The target is a Roadblock/LAMTOR2 domain-containing protein from Nitrososphaerota.

Target sequence: MFKRVGRLKIIGVEKMENKIFDYHKICDEIKSLDEKIQFVSVINADGNLITGGTNGDSADAQSKRFYEELYEEVATRIKLRKKFDMLLGEVRGTIVIRNRTITMNFPLKENILFISADTSLEYGIIFEKILKIIQE

Starting antibody Fv, with each chain numbered sequentially: VH: QVELVQSGAEVKKPGESLKISCKGSGYTFTSILIGWVRQAPGKGLEWMGIIALDNSATRYSPSFQGQVTISADKSISTAYLQWSSLKASDTAMYYCATEVSPTYAFDYWGQGTLVTVSS VL: DIALTQPASVSGSPGQSITISCTGTSSDFRNFLRVSWYQQHPGKAPKLMIYDVSKRPSGVSNRFSGSKSGNTASLTISGLQAEDEADYYCSSPNNIILIIVFGGGTKLTVL

Predicted complex (target, then binder):
């Protein structure tokens, strides 16, 4: 019984620690940083989409499968990198510079923030802005 | 110099199968994308889909998915466009084209393969 | 869903400049960032004239130029010549869903 009077301290701490984190608002804020940002997604530690993404209303099956596989790869790589954290520190973010796309990902609570952008993006500037947004 | 050479013109009846080819040469890049473009007589260009020759990864236009098969044989630098059962409405010129640079623009085109489907 | 709209035809006299428009139907112009233009003479394969909105491939005359404002891209041909008479197609990728769209085409007549 989590709602007994003797558990108000625990409930209060959980309520303060479980402050509603508005992933939808963060996705919108990041997308507005630059017109070259194509889309913003929040995915879980297993690579499953939580919110955001391309265009849920018009996405076709080919595109959904493509991004499902890409997100799974991103999540797997993050898990694999953790073994290096003791010496190198925790990963603050990742930039992948491809010849057709720039992608970024950042730890966001227990989840992963994913950004896709055009190759003309000033990614150094945008990377720092995103870090500032998510560190609050 | 990049060159795309397509198989010759085809005259077919409805219900027949067909596989046309696009052989490339002169590549200086390890990863080449071959696209297929349809042009019905007197009509505009329609993108059908694209294939990466290195791993056969494919992407179809929603209008053509399930209607055609795009495939490749990397060992002979050849892409294919294939129908299991032709329709009269498949009568068109079919071009292959390549994106040599990552611009999403087709800078080299084959000469075209005219497919005529009539009873 | 994205479609590219072009005028069916345009005409001009030798020496004039003409402009062919290409308008996207999507309200999100982020999917319309990279426009290309193709020239097609009768019975011939298309030829790339402009990519990345305004860049010319090697060997394309500087009489051909491209621009974009909002959802509308433009191909401008200056110093119009008889050999410019052809069909012109715009094209744009949707980099998010990995498809390529062609416009309906514009027939240029040189009077």
């Amino acid at each position: 019984m989590f709602k007994r009077v003797g558990r108000l301290k625990i409930i209060g701490v959980e309520k303060m620690e479980n402050k509603i984190f508005d992933y939808h608002k963060i996705c919108d804020e990041i997308k507005s940083l630059d017109e070259k940002i194509q889309f913003v997604s929040v995915i879980n530690a297993d690579g499953n989409l939580i919110t955001g993404g391309t265009n849920g209303d018009s996405a076709d099956a080919q595109s959904k499968r493509f991004y499902e596989e890409l997100y799974e790869e991103v999540a797997t790589r993050i898990k694999l990198r953790k073994k290096f954290d003791m010496l190198l520190g925790e990963v603050r973010g990742t930039i992948v510079i491809r010849n057709r796309t720039i992608t970024m990902n950042f730890p966001l609570k227990e989840n992963i923030l994913f950004i896709s952008a055009d190759t003309s993006l000033e990614y150094g500037i945008i990377f720092e802005k995103i870090l500032k947004i998510i560190q609050e | 110099q990049v060159e795309l050479v397509q198989s010759g013109a085809e005259v077919k009846k409805p219900g027949e199968s067909l596989k046309i080819s696009c052989k490339g040469s002169g590549y200086t890049f390890t990863s080449i994308l071959i696209g297929w473009v349809r042009q019905a007589p007197g009509k505009g260009l329609e993108w059908m889909g694209i294939i990466a020759l290195d791993n056969s990864a494919t992407r179809y236009s929603p209008s053509f998915q399930g209607q055609v098969t795009i495939s490749a044989d990397k060992s002979i630098s050849t892409a294919y466009l294939q129908w299991s059962s032709l329709k009269a409405s498949d009568t068109a010129m079919y071009y292959c084209a390549t994106e040599v640079s990552p611009t999403y623009a087709f800078d080299y085109w084959g000469q075209g393969t005219l497919v005529t489907v009539s009873s | 869903d994205i479609a590219l709209t072009q005028p069916a035809s345009v005409s001009g006299s030798p020496g004039q400049s003409i402009t062919i428009s290409c308008t996207g139907t999507s309200s999100d112009f982020r999917n319309f960032l990279r426009v290309s233009w193709y020239q097609q003479h009768p019975g011939k394969a298309p030829k790339l004239m402009i990519y990345d909105v305004s860049k010319r491939p090697s060997g394309v005359s500087n009489r051909f130029s491209g621009s974009k404002s909002g959802n509308t891209a433009s191909l401008t041909i200056s110093g119009l010549q008889a050999e410019d008479e052809a069909d012109y197609y715009c094209s744009s990728p949707n980099n998010i869903i990995l498809i390529i769209v062609f416009g309906g085409g514009t027939k240029l007549t040189v009077l």

All structures and binding outcomes here come from computation, and none has been measured.

## Trial 1: light 29

If light F29Y is made, the antibody is predicted to bind about equally well. Light Phe29, in CDR-L1, rests against target Glu35, whereas the tyrosine only grazes it. Elsewhere, heavy Tyr104 gains hydrogen bonds to target Thr119 and the Asn99 backbone, and light Ile97 meets target Ser58, with no net benefit. The starting design remains the incumbent.

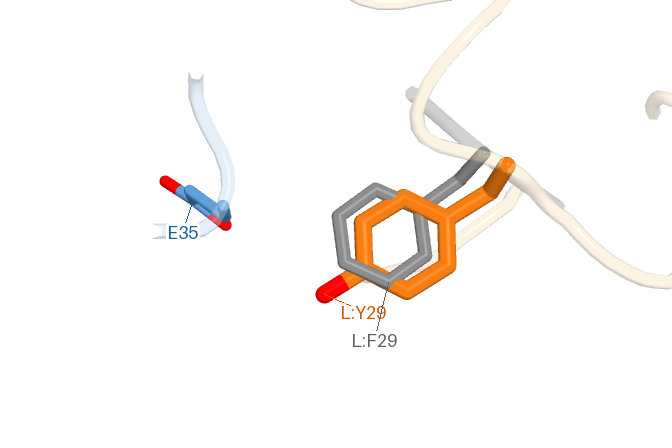
Light F29Y beside target Glu35, with the old side chain in gray, the new one in orange and the target in blue. Throughout, dashed lines are the polar contacts of just the one model drawn; the text goes by what most predictions agree on, which may be fewer bonds.

## Trial 2: light 34

The light R34A change seems to hurt predicted binding badly. Light Arg34, in CDR-L1, forms a salt bridge with target Asp118 and a hydrogen bond to Thr119. Alanine can do neither, and the antibody can no longer be placed reliably on the target. The arginine probably anchors the light chain to this loop, and it stays.

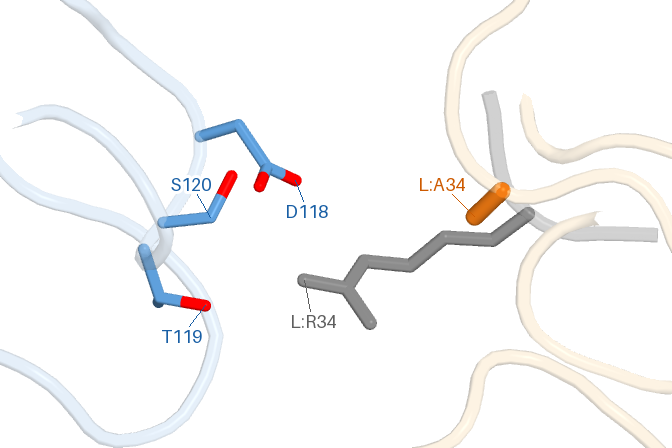
Light R34A with target Asp118, Thr119 and Ser120.

## Trial 3: heavy 101 and 102

The predicted effect of heavy S101N + P102Y on binding is favorable. Both sit in CDR-H3, where residue 101 makes no lasting target contact as either serine or asparagine. Heavy Pro102 lies against target Asn99 and Arg100; tyrosine keeps that packing and adds a hydrogen bond to Asn99. An aromatic ring offers a broad face to amide and guanidinium groups, which could explain the gain, though this trial cannot separate the two changes. The pair is carried into the new incumbent.

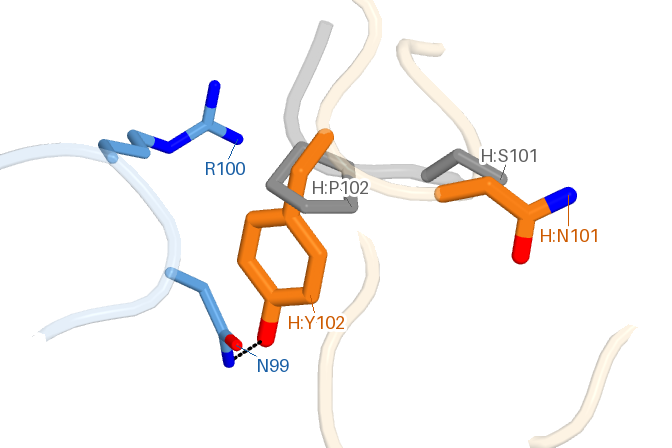
Heavy S101N + P102Y with target Asn99 and Arg100.

## Trial 4: heavy 29 and 33

With heavy F29S + L33G, the antibody is expected to bind better. In CDR-H1, residue 29 has no persistent target contact before or after, and glycine gives up the glancing touch of heavy Leu33 on target Arg100. A salt bridge also appears between light Lys68 and target Glu35. Smaller side chains may let the neighboring loops settle differently, but the local contacts do not explain the gain. Both changes join the incumbent.

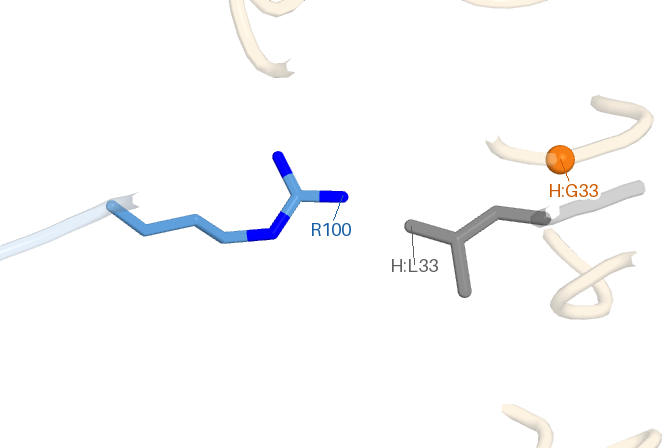
Heavy L33G with target Arg100.

## Trial 5: heavy 104 and light 28

Heavy Y104I + light D28N seems to do serious harm to modelled binding. Isoleucine in CDR-H3 still lies against target Arg100, as the tyrosine did, and light residue 28 in CDR-L1 has no stable target contact in either design. The pose moves, however. Heavy Tyr102 leaves target Arg100 and light Leu33 leaves target Lys36 and Asp118, while light Phe32 and Leu98 find target Gln38 and Tyr67, respectively. The ring of heavy Tyr104 may help set the docking geometry, although the lost light-chain charge could also matter. Neither change is kept.

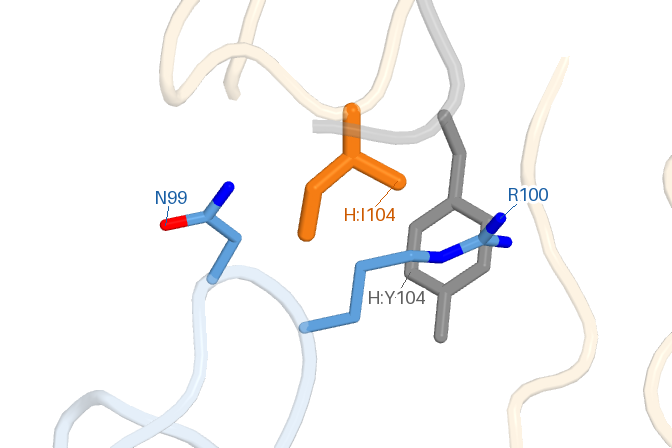
Heavy Y104I near target Asn99 and Arg100, with the old antibody superposed on the new pose.

## Trial 6: heavy 33 and 102

The computed effect of heavy G33L + Y102P is strongly detrimental. This restores two starting residues. Heavy Leu33 now presses on target Arg100, while heavy Pro102 reaches only target Asn99, where the tyrosine covered both. The salt bridge from light Lys68 to target Glu35 also goes. Leucine against the arginine appears to be a poor trade for the ring, though the cost cannot be divided between the reversions. The incumbent stands.

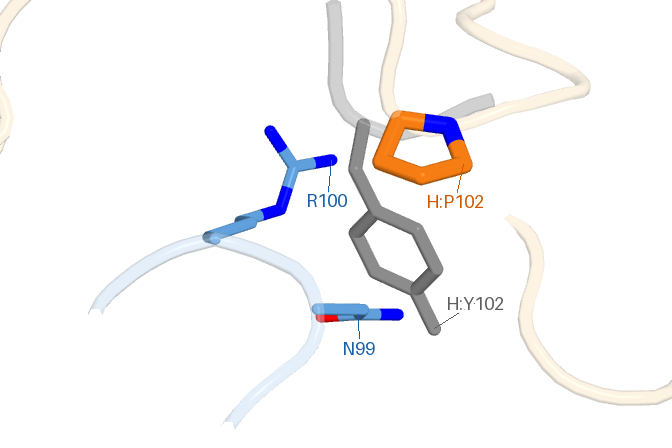
Heavy Y102P with target Asn99 and Arg100.

## Trial 7: heavy 32 and 99

If heavy I32D + E99D is made, the antibody is predicted to bind far worse. In CDR-H1, Asp32 loses the isoleucine's faint contact with target Arg100. In CDR-H3, Asp99 keeps the glutamate's salt bridge to that arginine and even adds packing and a backbone hydrogen bond, while light Lys68 parts from target Glu35. These contacts hardly account for so large a drop. The shorter acid may pull the loop out of position, or the new charge at heavy 32 may be poorly accommodated. Both are discarded.

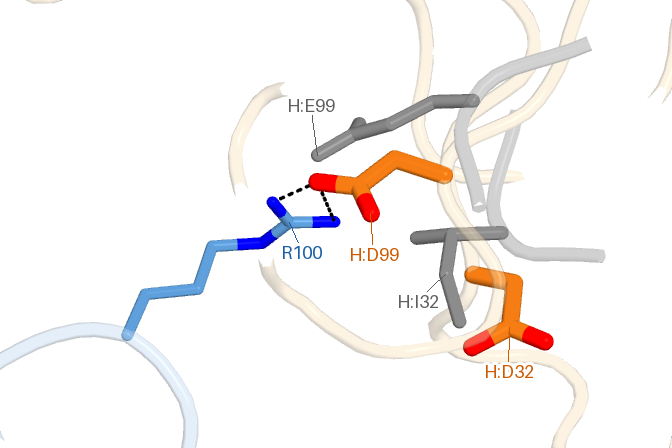
Heavy I32D + E99D with target Arg100.

## Trial 8: light 31

The light N31R change seems to do little to predicted binding. Light Asn31, in CDR-L1, donates a hydrogen bond to the backbone of target Glu35, and the arginine finds no regular partner. A new hydrogen bond between light Asn95 and target Gln38 may offset the loss. The incumbent keeps its asparagine.

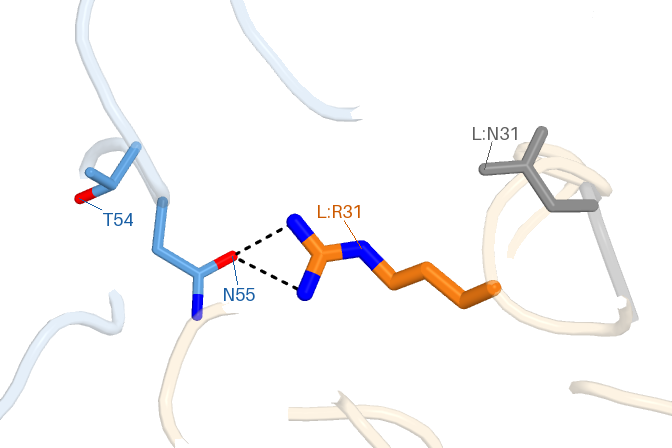
Light N31R near target Thr54 and Asn55, with the old antibody superposed on the new pose.

## Trial 9: light 34

The modelled effect of light R34E on binding is severely detrimental. The arginine's salt bridge to target Asp118 and hydrogen bond to Thr119 are removed, and no trustworthy docking remains. Glutamate would presumably repel the aspartate, but alanine also failed, so losing the arginine's interactions may be explanation enough. The incumbent is unchanged.

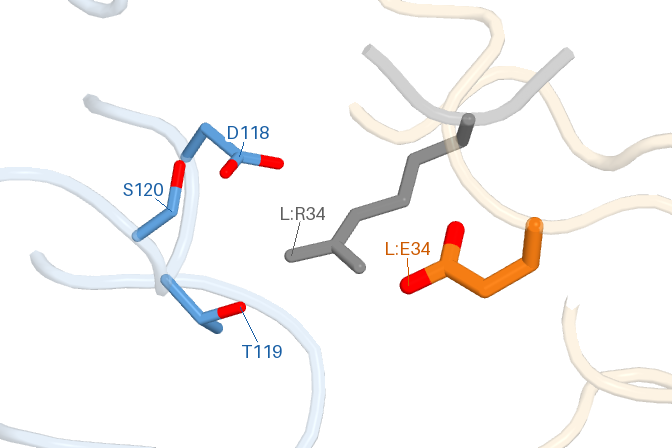
Light R34E with target Asp118, Thr119 and Ser120.

## Trial 10: light 94

With light N94T, the antibody is expected to bind better. Neither side chain at this CDR-L3 position engages the target consistently, so the benefit is probably indirect, perhaps because the branched threonine shapes the loop. Nearby, light Ile97 gains packing against target Phe66 as light Ile96 leaves target Thr54. Heavy Thr58 also gains a backbone hydrogen bond with target Gln62. This design becomes the incumbent.

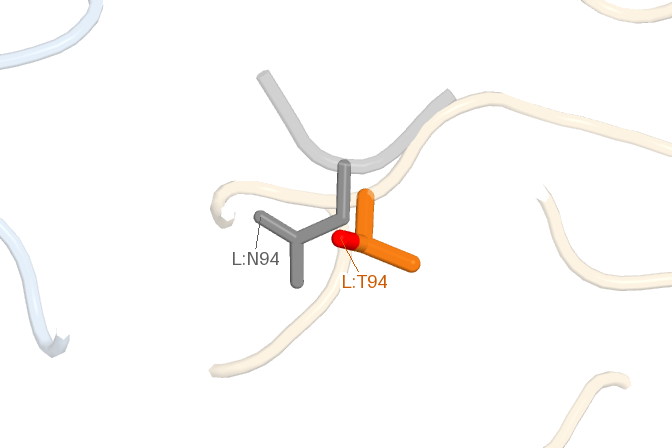
Light N94T, with no target residue near enough to be drawn.

## Trial 11: light 33 and 34

Light L33F + R34I seems to hurt computed binding greatly. In CDR-L1, Leu33 sits against target Lys36 and Asp118, but phenylalanine merely brushes target Glu35. Light Ile34 only skims target Asp118, without the arginine's salt bridge or its hydrogen bond to target Thr119. Given the alanine and glutamate results, losing the arginine could account for the drop, so the phenylalanine cannot be judged separately. Neither goes forward.

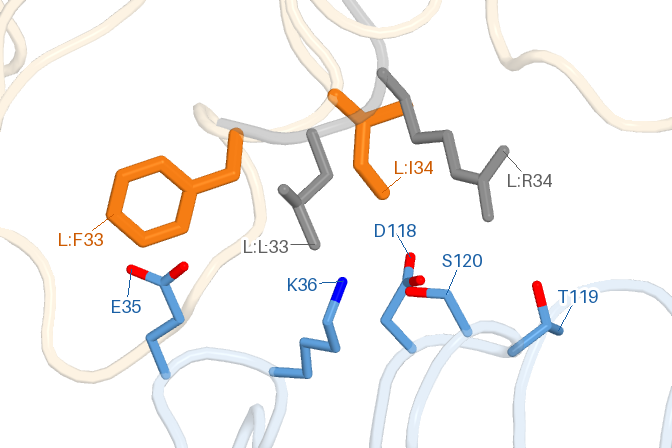
Light L33F + R34I with target Glu35, Lys36, Asp118, Thr119 and Ser120.

## Trial 12: heavy 102 and light 31

The predicted effect of heavy Y102P + light N31R is strongly unfavorable. Proline still contacts target Asn99 and Arg100, but the pose changes. Light Asn31, which by now engages target Glu35, Lys36 and Gln38, gives way to an arginine that hydrogen bonds to the backbone of target Lys31, Asp34 and Ile37. It also lies against that lysine, bringing two positive charges together. Light Asp28 gains a salt bridge to target Lys31 and a hydrogen bond to Asn55, while heavy Thr58 loses target Gln62.

Light N31R was neutral alone, which casts suspicion on the loss of the tyrosine, though the arginine then sat differently in an earlier incumbent. The new polar contacts do not rescue the pair, and it is dropped.

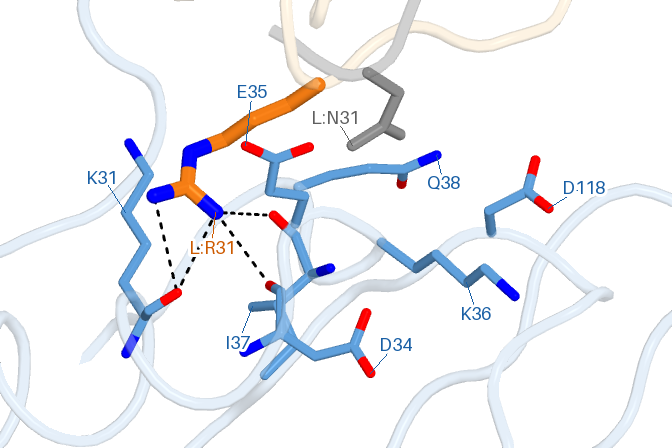
Light N31R among target Lys31, Asp34, Glu35, Lys36, Ile37 and Gln38.

## Trial 13: heavy 102

If heavy Y102L is made, the antibody is predicted to bind much worse. Tyrosine spans target Asn99 and Arg100, whereas leucine touches only Arg100. Here the position is changed alone, and a hydrophobic side chain is evidently not sufficient. The likely advantage of tyrosine is its long, flat ring, which can cover both residues and interact with the arginine's charge. It stays in the incumbent.

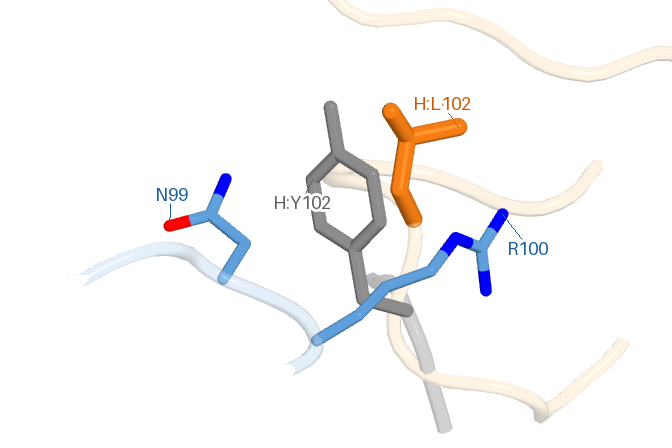
Heavy Y102L with target Asn99 and Arg100.

## Trial 14: heavy 99

The heavy E99Q change seems to weaken modelled binding sharply. Glutamine has nearly the shape of glutamate, but the salt bridge to target Arg100 becomes an ordinary hydrogen bond. A new bond from heavy Tyr104 to the backbone of that arginine does not compensate. So close a substitution suggests that the negative charge itself matters, and the glutamate is retained.

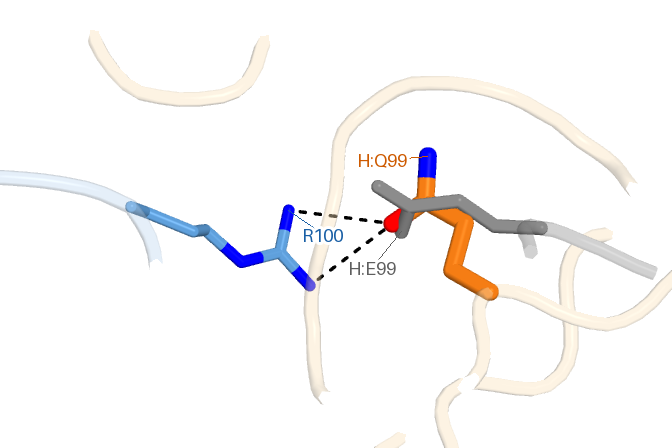
Heavy E99Q with target Arg100.

## Trial 15: heavy 102 and 104

The computed effect of heavy Y102N + Y104F on binding is detrimental. Heavy Asn102 preserves the packing against target Asn99 and Arg100 and adds a hydrogen bond to the latter. Heavy Phe104 meets target Arg100 as the tyrosine did. No lost contact explains the result, which might reflect the smaller surface at 102, the missing hydroxyl at 104, or both. The incumbent keeps both tyrosines.

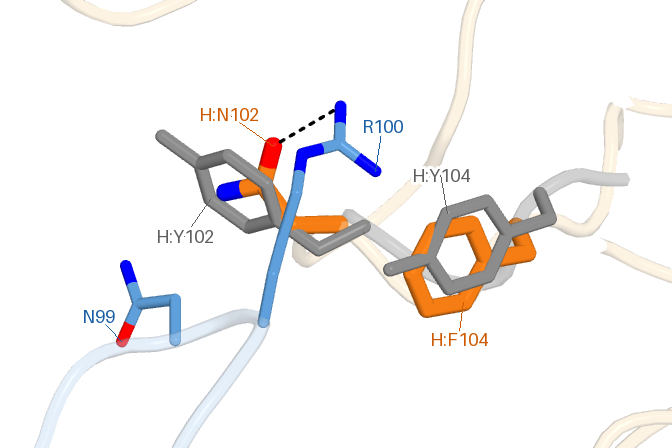
Heavy Y102N + Y104F with target Asn99 and Arg100.

## Trial 16: heavy 59

With heavy R59T, the antibody is expected to bind about as well as before. Heavy Arg59, in CDR-H2, makes a salt bridge with target Asp60 and a hydrogen bond to Gln62. Threonine scarcely reaches that glutamine, and heavy Thr58 loses its bond to it too. Meanwhile heavy Tyr104 and light Asn95 gain hydrogen bonds to the target backbone at Arg100 and Gln38, respectively. These may compensate, or the salt bridge may have contributed little. The incumbent stays.

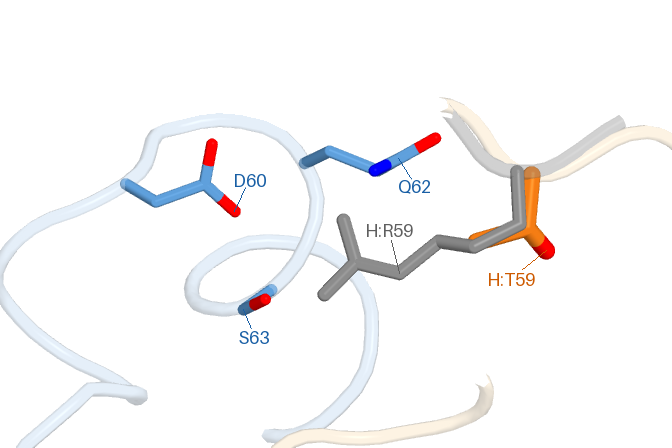
Heavy R59T with target Asp60, Gln62 and Ser63.

## The final design and its interface

The overall best is the incumbent from trial 10, which carries heavy F29S + L33G + S101N + P102Y and light N94T. It is predicted to bind far better than the start, with a confidently modelled interface.

Final sequence: VH: QVELVQSGAEVKKPGESLKISCKGSGYTSTSIGIGWVRQAPGKGLEWMGIIALDNSATRYSPSFQGQVTISADKSISTAYLQWSSLKASDTAMYYCATEVNYTYAFDYWGQGTLVTVSS VL: DIALTQPASVSGSPGQSITISCTGTSSDFRNFLRVSWYQQHPGKAPKLMIYDVSKRPSGVSNRFSGSKSGNTASLTISGLQAEDEADYYCSSPTNIILIIVFGGGTKLTVL

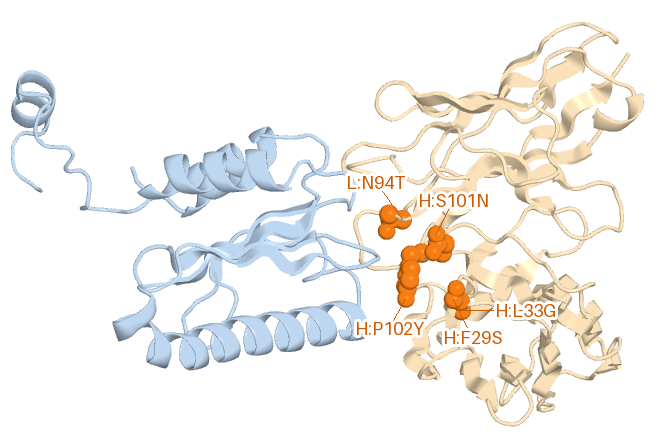
The whole final complex, with the target in pale blue, the antibody in pale orange and the side chains that differ from the start as orange spheres.

The predictions favor a binder that grips two target loops. At target Asp118 and Thr119, they favor arginine at light 34, which supplies both a positive charge and a hydrogen bond. At target Asn99 and Arg100, they favor a negatively charged glutamate at heavy 99 and a broad tyrosine ring at heavy 102. Tyrosine at heavy 104 and glycine at heavy 33 also look preferable, although both were tested only alongside other changes.

Around these anchors, light Asn31 and Leu33 meet the target stretch from Glu35 to Gln38, and light Ile97 gives target Phe66 and Tyr67 a hydrophobic partner. Threonine at light 94 helps predicted binding without a steady contact of its own. Light 29, light 31 and heavy 59 each tolerate the one replacement tried alone, so not every hydrogen bond or salt bridge is essential.

The predictions argue against removing or reversing the charge at light 34, neutralizing heavy 99, and trading the ring at heavy 102 for a smaller side chain, even when the replacement design gains hydrogen bonds.